# Mutating a minibinder against the ribonuclease P protein component

A tyrosine stands out on one helix of the binding site, on a surface rich in arginine and lysine. The target is the ribonuclease P protein component from an Acidobacteriota bacterium, and the binder is a 91-residue miniprotein. All structures and outcomes here are computed predictions, untested by experiment.

Target sequence: MGGLKSAERLHSRAQFLVIYERGMKMHGRYMTLTALPNAQPFARLGITASRRLGGAVTRNRAKRLIREVFRRNKIAPGFDIVVIPKRELLGASLTALEADYRQILARSVHRARGAQRI

Starting binder: QDPDEQLGFEPIATVDSVEEAIAKAKEEAKKEYPDKGEPYIFIQPDEDMPAKMAFPKPSDEGSPSDTFIMAKIRKVGDKFKVSLAIMEMDL

Predicted structure:
């Protein structure tokens, strides 16, 4: 129902690779998150899921859960965010995923703002 | 149980140096994507994961596929563990 707007999605391989190259990694219980400042007034989301996570239905479910968590938690405007789900994500409640996501993203933003004061 | 395996990375080798680890990751990635061109390699100064790689590189016409290989190289004692994942991008 409440999907992502096109402007809030990463749309190209080049965008993903820049974030992996330059971004700040944060490790959560259910996912790994890499964030990189962007020049937009809003956050953008990318998701990559390993083929070993499961079949297409399983991977699409993981992507859907992550999109929902992002949509409900727009707490980092000005960042590009790429999420990699862990196997444990598939068994977690949405509430647990939101808590994990919010914690690791907030830490990334906090550290990035501290680094900018130089 | 392995943090990298929980993300869907598969261990492929344990070697004696970062240079050997990078070479091994390149070799294995080329077997999986022989027609995709040269790998895009990152080396980050991280005591737990000194290097990562991504395949394939972007092309002029864009990627023929929504997938790429990510490699992680992690120091384990005096050696380096190499793991790979075929990652599907949500484009």
């Amino acid at each position: 129902m409440g999907g992502l707007k096109s402007a809030e999605r990463l749309h190209s391989r080049a965008q993903f690779l820049v974030i992996y190259e330059r971004g700040m990694k944060m490790h959560g219980r259910y996912m790994t998150l890499t964030a990189l400042p962007n020049a937009q007034p809003f956050a953008r989301l990318g998701i990559t899921a390993s083929r070993r996570l499961g079949g297409a239905v399983t991977r699409n479910r993981a992507k859907r859960l992550i999109r929902e968590v992002f949509r409900r938690n727009k707490i980092a405007p000005g960042f590009d965010i790429v999420v990699i789900p862990k196997r444990e994500l598939l068994g977690a409640s949405l509430t647990a995923l939101e808590a994990d996501y919010r914690q690791i993203l907030a830490r990334s933003v906090h550290r990035a703002r501290g680094a900018q004061r130089i | 149980q392995d943090p990298d395996e929980q993300l869907g990375f598969e261990p492929i080798a344990t070697v004696d140096s970062v240079e050997e680890a990078i070479a091994k990751a390149k070799e294995e990635a080329k077997k999986e994507y022989p027609d995709k061109g040269e790998p895009y390699i990152f080396i980050q100064p991280d005591e737990d994961m000194p290097a990562k790689m991504a395949f394939p590189k972007p092309s002029d016409e864009g990627s023929p596929s929504d997938t790429f290989i990510m490699a992680k190289i992690r120091k384990v004692g005096d050696k380096f563990k190499v793991s790979l994942a075929i990652m599907e991008m949500d484009l």

The binder's last strand pairs with the target's Ile47–Arg51 stretch, its first helix lies against target Lys86 and Arg87, and its sheet covers target Leu17 and Tyr20. Each candidate is compared with the template, the best design so far. Residues belong to the binder unless marked as the target's.

## Gly8Tyr/Asp46His/Asp90Lys

Q: What does Gly8Tyr/Asp46His/Asp90Lys do to the starting design?

A: It is predicted to be strongly deleterious. Originally, the Gly8 backbone hydrogen-bonds to target Ser50, and Asp90 forms salt bridges with target Arg9 and Arg67. Lysine might be repelled there, or tyrosine might crowd the loop, but the candidate has no reliable pose to settle the matter.

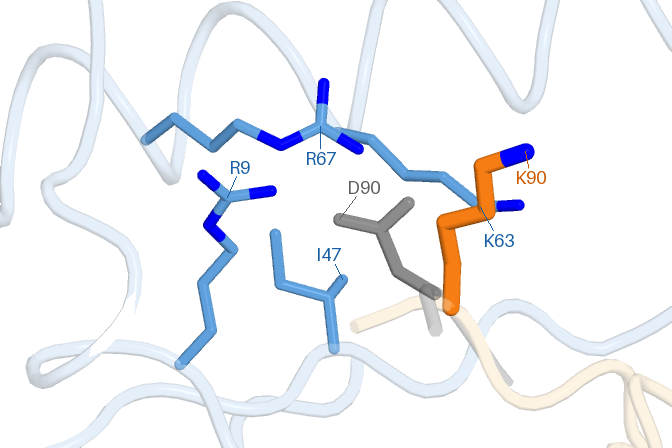
Asp90Lys with target Arg9, Ile47, Lys63 and Arg67, showing the old side chain in gray, the new in orange and target residues in blue. Throughout, dashed lines are the polar contacts of just the one model drawn; only those that persist from model to model count as bonds in the text.

## Leu7Phe/Asp90Leu

Q: How does Leu7Phe/Asp90Leu fare?

A: The pair is predicted to be neutral. Phe7 keeps leucine's contacts and adds target Met31 and Pro85. Leu90 gives up the salt bridges but retains the backbone bond to target Ile47 and extends its packing to target Ala49 and Arg59. Packing may compensate for the lost charge pairing.

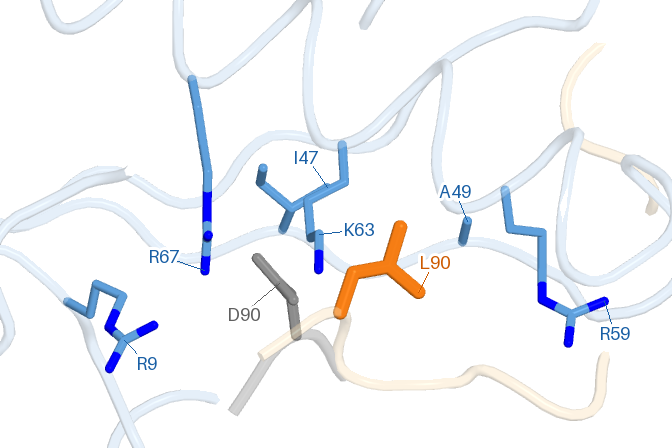
Asp90Leu with target Arg9, Ile47, Ala49, Arg59, Lys63 and Arg67.

## Glu10Phe/Pro58His/Ala85Val

Q: What follows from Glu10Phe/Pro58His/Ala85Val?

A: There is no predicted gain or loss. Phe10 rests on target Arg52 as glutamate does, and His58 gives up proline's faint touch on target Arg13. Val85 packs against target Ser50, which alanine only grazes, but the Gly8 bond to that serine disappears.

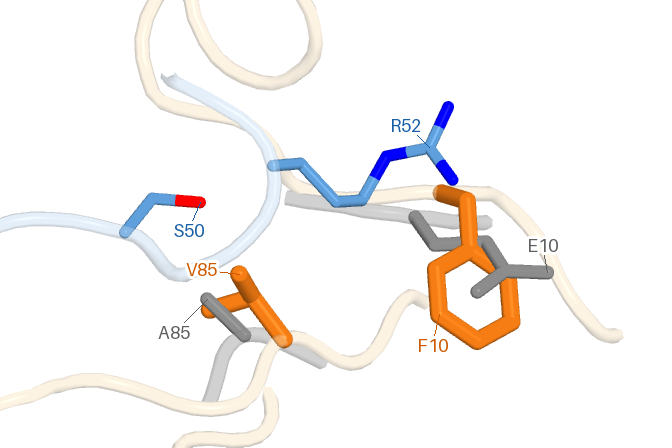
Glu10Phe and Ala85Val with target Ser50 and Arg52.

## Phe9Glu/Pro64Ile/Ala85Gln

Q: Does Phe9Glu/Pro64Ile/Ala85Gln change the prediction?

A: Yes, this is a poorer predicted binder. Glu9 forms a salt bridge with target Arg52, and Gln85 hydrogen-bonds to target Ser50, while Ile64 makes no lasting contact. However, the pose shifts: Gln6 loses its backbone bond to target Arg87, and Leu7 leaves target Thr32 and Ile84. The new polar contacts apparently cannot repay a loosened first helix.

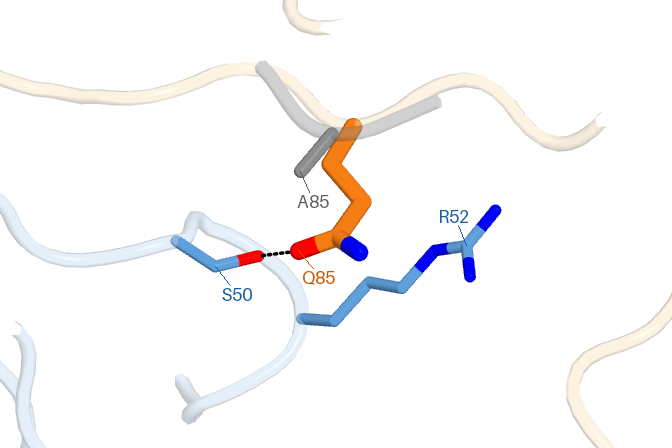
Ala85Gln with target Ser50 and Arg52.

## Gln6Asp/Tyr40His

Q: What is the effect of Gln6Asp/Tyr40His?

A: A predicted loss. Asp6 preserves glutamine's contacts with target Lys86 and Arg87, but the smaller, more polar His40 loses tyrosine's packing on target Leu17. Met87 also leaves target Ala49. Reduced hydrophobic contact is a plausible cause.

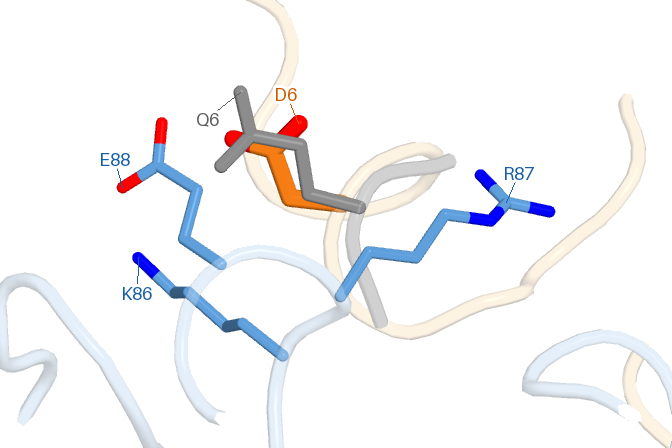
Gln6Asp with target Lys86, Arg87 and Glu88.

## Gly8Pro/Phe9Leu

Q: How does Gly8Pro/Phe9Leu compare with the template?

A: It is expected to be a weaker binder. Pro8, which has no backbone NH, trades glycine's bond to target Ser50 for packing on target Arg52, and Leu9 only brushes that arginine, as phenylalanine does. Gln6 and Leu7 again lose contacts, suggesting that this loop positions the first helix.

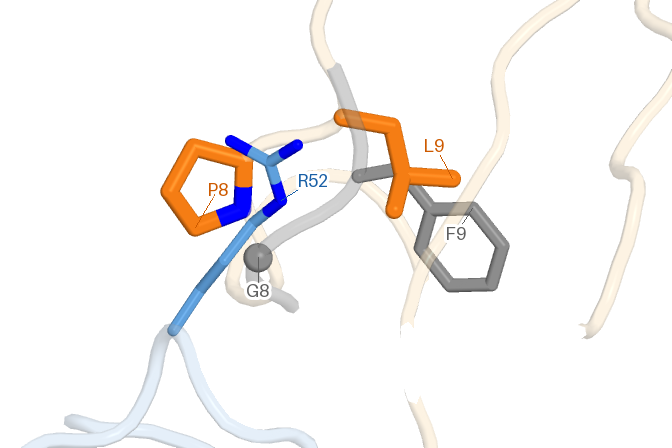
Gly8Pro/Phe9Leu with target Arg52, the old binder overlaid on the new pose.

## Glu5Asp/Asp90Tyr

Q: What happens with Glu5Asp/Asp90Tyr?

A: Predicted binding is essentially unchanged. Asp5 adds salt bridges to target Arg52 and Arg87. Tyr90 loses aspartate's bridges but packs against and hydrogen-bonds to target Arg59, keeping the backbone bond to target Ile47. As with leucine, position 90 seems able to manage without a negative charge.

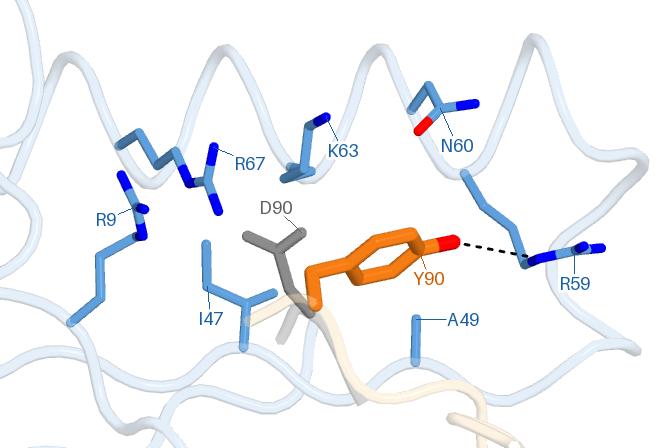
Asp90Tyr with target Arg9, Ile47, Arg59, Lys63 and Arg67.

## Phe9Ser/Asp46Ser

Q: Where does Phe9Ser/Asp46Ser leave the design?

A: The combination is predicted to be deleterious. Ser9 gains a hydrogen bond to target Arg52, and position 46 remains out of contact, but Gln6 and Leu7 lose contacts once more. This accompanies each Phe9 replacement, so the ring may brace the first helix despite scarcely meeting the target.

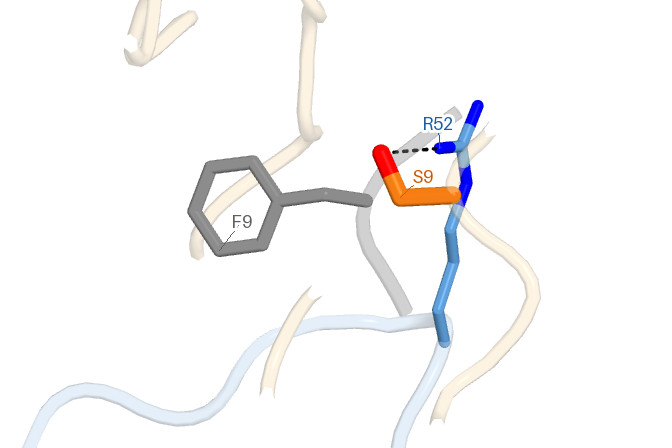
Phe9Ser with target Arg52, the old binder superimposed on the new pose.

## Phe42Met/Met49Gln/Phe68Leu

Q: What comes of Phe42Met/Met49Gln/Phe68Leu?

A: The predicted effect is neutral. Met42 loses phenylalanine's packing on target Tyr20, position 68 switches from target Thr48 to target Leu17, and Gln49 just reaches target Lys25. This part of the sheet appears to tolerate different hydrophobic shapes.

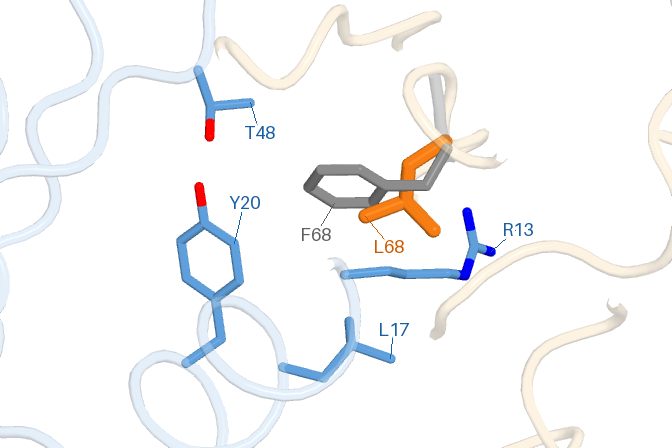
Phe68Leu with target Arg13, Leu17, Tyr20 and Thr48.

## Glu10Lys/Glu28Ile

Q: What does Glu10Lys/Glu28Ile do?

A: It is predicted to be beneficial and becomes the template. Lys10 packs on target Arg52 as glutamate does, Ile28 in the second helix stays out of contact, and Glu47 gains a hydrogen bond to target His27. These contacts do not really explain why removing acids helps against a basic surface.

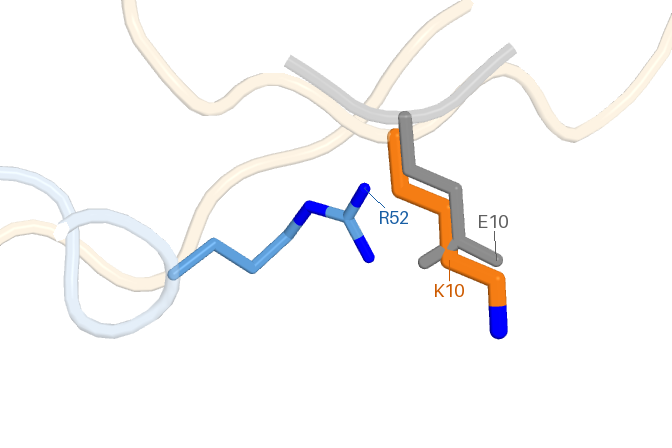
Glu10Lys with target Arg52.

## Ser59Ala/Ala85Arg

Q: How does the template respond to Ser59Ala/Ala85Arg?

A: With a large predicted loss. Position 59 makes no lasting contact either way. Arg85 presses on target Ser50, while Gln6 lets go of target Lys86 and Arg87, and Leu7 leaves target Thr32. A long, positive side chain on this basic surface may dislodge the first helix.

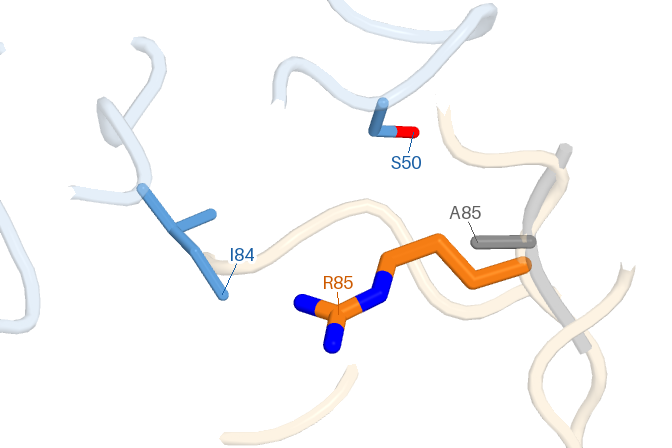
Ala85Arg with target Ser50 and Ile84.

## Ser59Gln/Ala85Thr

Q: And Ser59Gln/Ala85Thr, at the same positions?

A: These mutations are predicted to be neutral. Gln59 stays out of contact, and Thr85 hydrogen-bonds to target Ser50 while the first helix keeps its hold. Phe42 and Met53 lose packing on target Leu17, perhaps offsetting the new bond. Like valine, threonine seems small enough for position 85.

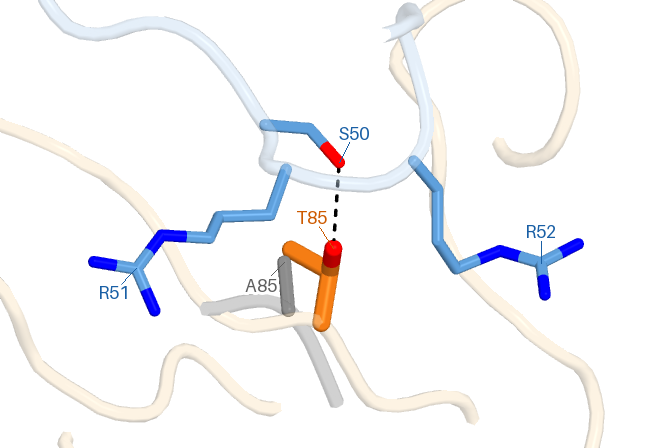
Ala85Thr with target Ser50, Arg51 and Arg52.

## Pro3Ile/Lys52Gln/Lys72Asn

Q: What is the outcome of Pro3Ile/Lys52Gln/Lys72Asn?

A: The candidate is expected to be a stronger binder and takes over as the template. Ile3 packs on target His27, where proline makes no stable contact. Gln52 brushes target Tyr20 and Lys25, while Asn72 gives up lysine's hydrogen bond to that tyrosine. Met49 gains packing on target Lys25, and Glu88 a salt bridge with target Arg51. Added packing and reduced positive charge could both contribute.

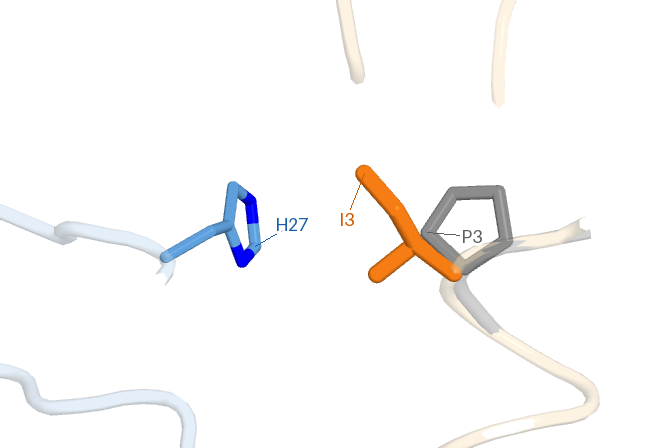
Pro3Ile with target His27.

## Tyr33His/Ile43Leu/Leu84Gln

Q: What does Tyr33His/Ile43Leu/Leu84Gln bring?

A: Neither a better nor a poorer predicted binder. None of these positions holds a target contact before or after. Elsewhere, Gln44 gains a hydrogen bond to target Tyr20 while Met49 leaves target Lys25, changes that may roughly cancel.

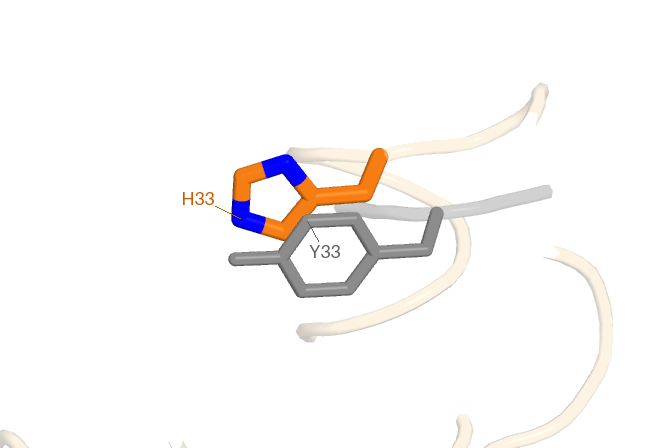
Tyr33His, with no target residue near enough to be drawn.

## Ser63Glu/Met70Phe

Q: How does Ser63Glu/Met70Phe turn out?

A: It is a poorer predicted binder. Position 63 remains out of contact, and Phe70 packs on target Tyr20 as methionine does, but Met89 loses target Thr48. The rigid ring might disturb neighbouring packing, though the contacts leave the cause uncertain.

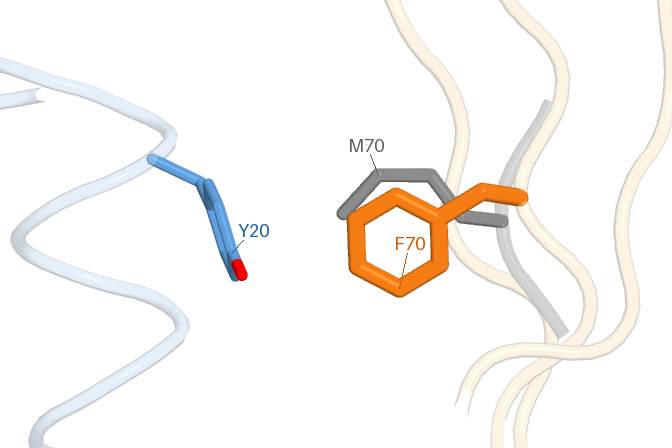
Met70Phe with target Tyr20.

## Lys10Glu/Asp90Glu

Q: What is predicted for Lys10Glu/Asp90Glu?

A: A loss, so the template stays. Glu10 restores the starting residue, still against target Arg52. The longer Glu90 keeps the salt bridge to target Arg67 and the backbone bond to target Ile47, but loses the bridge to target Arg9 and the packing on that isoleucine. Aspartate, leucine and tyrosine all make this packing, so it may matter, although the reversal at position 10 could also be responsible.

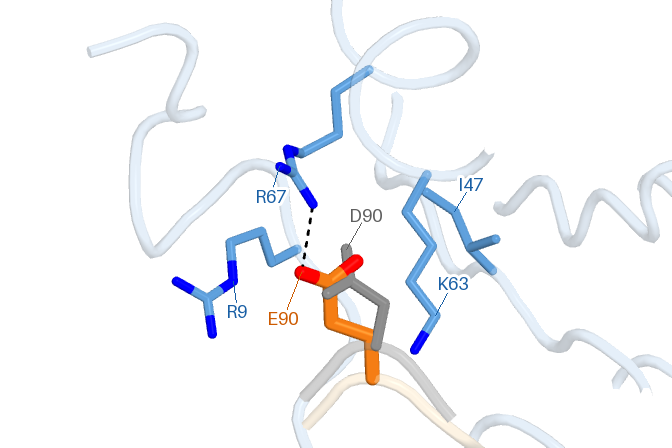
Asp90Glu with target Arg9, Ile47, Lys63 and Arg67.

## The resulting design

The best design carries Pro3Ile/Glu10Lys/Glu28Ile/Lys52Gln/Lys72Asn. It is a far better predicted binder than the start, with a confidently modelled interface.

Final binder: QDIDEQLGFKPIATVDSVEEAIAKAKEIAKKEYPDKGEPYIFIQPDEDMPAQMAFPKPSDEGSPSDTFIMANIRKVGDKFKVSLAIMEMDL

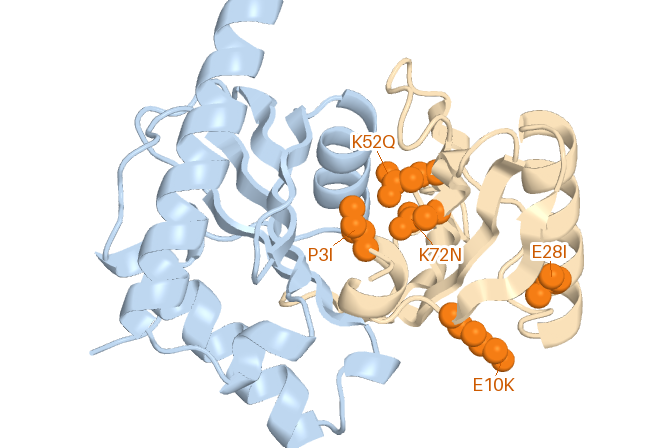
The final complex, with the target pale blue, the binder pale orange and the mutated side chains as orange spheres.

## What this target wants from a binder

The predictions favor a strand that pairs with target Ile47, Ala49 and Arg51 through the backbones of positions 90, 88 and 86. Its side chains alternate: hydrophobic Met87 and Met89 cover target Thr48, while acidic Glu88 and Asp90 meet arginines and lysine. Leucine or tyrosine also appears tolerated at 90.

They also favor a well-seated first helix, with Ile3 on target His27, Gln6 bonded to target Arg87, and a hydrophobic residue at 7, followed by Gly8, Phe9 and Lys10. Hydrophobic side chains at 42, 68 and 70 cover target Leu17 and Tyr20, with Tyr40 alongside.

The poorer predictions argue against replacing Gly8 or Phe9, long side chains at 85, lysine or glutamate at 90, histidine at 40 and phenylalanine at 70, although none of these mutations is tested alone. Above all, they disfavor gaining a polar contact at the expense of the first helix's hold.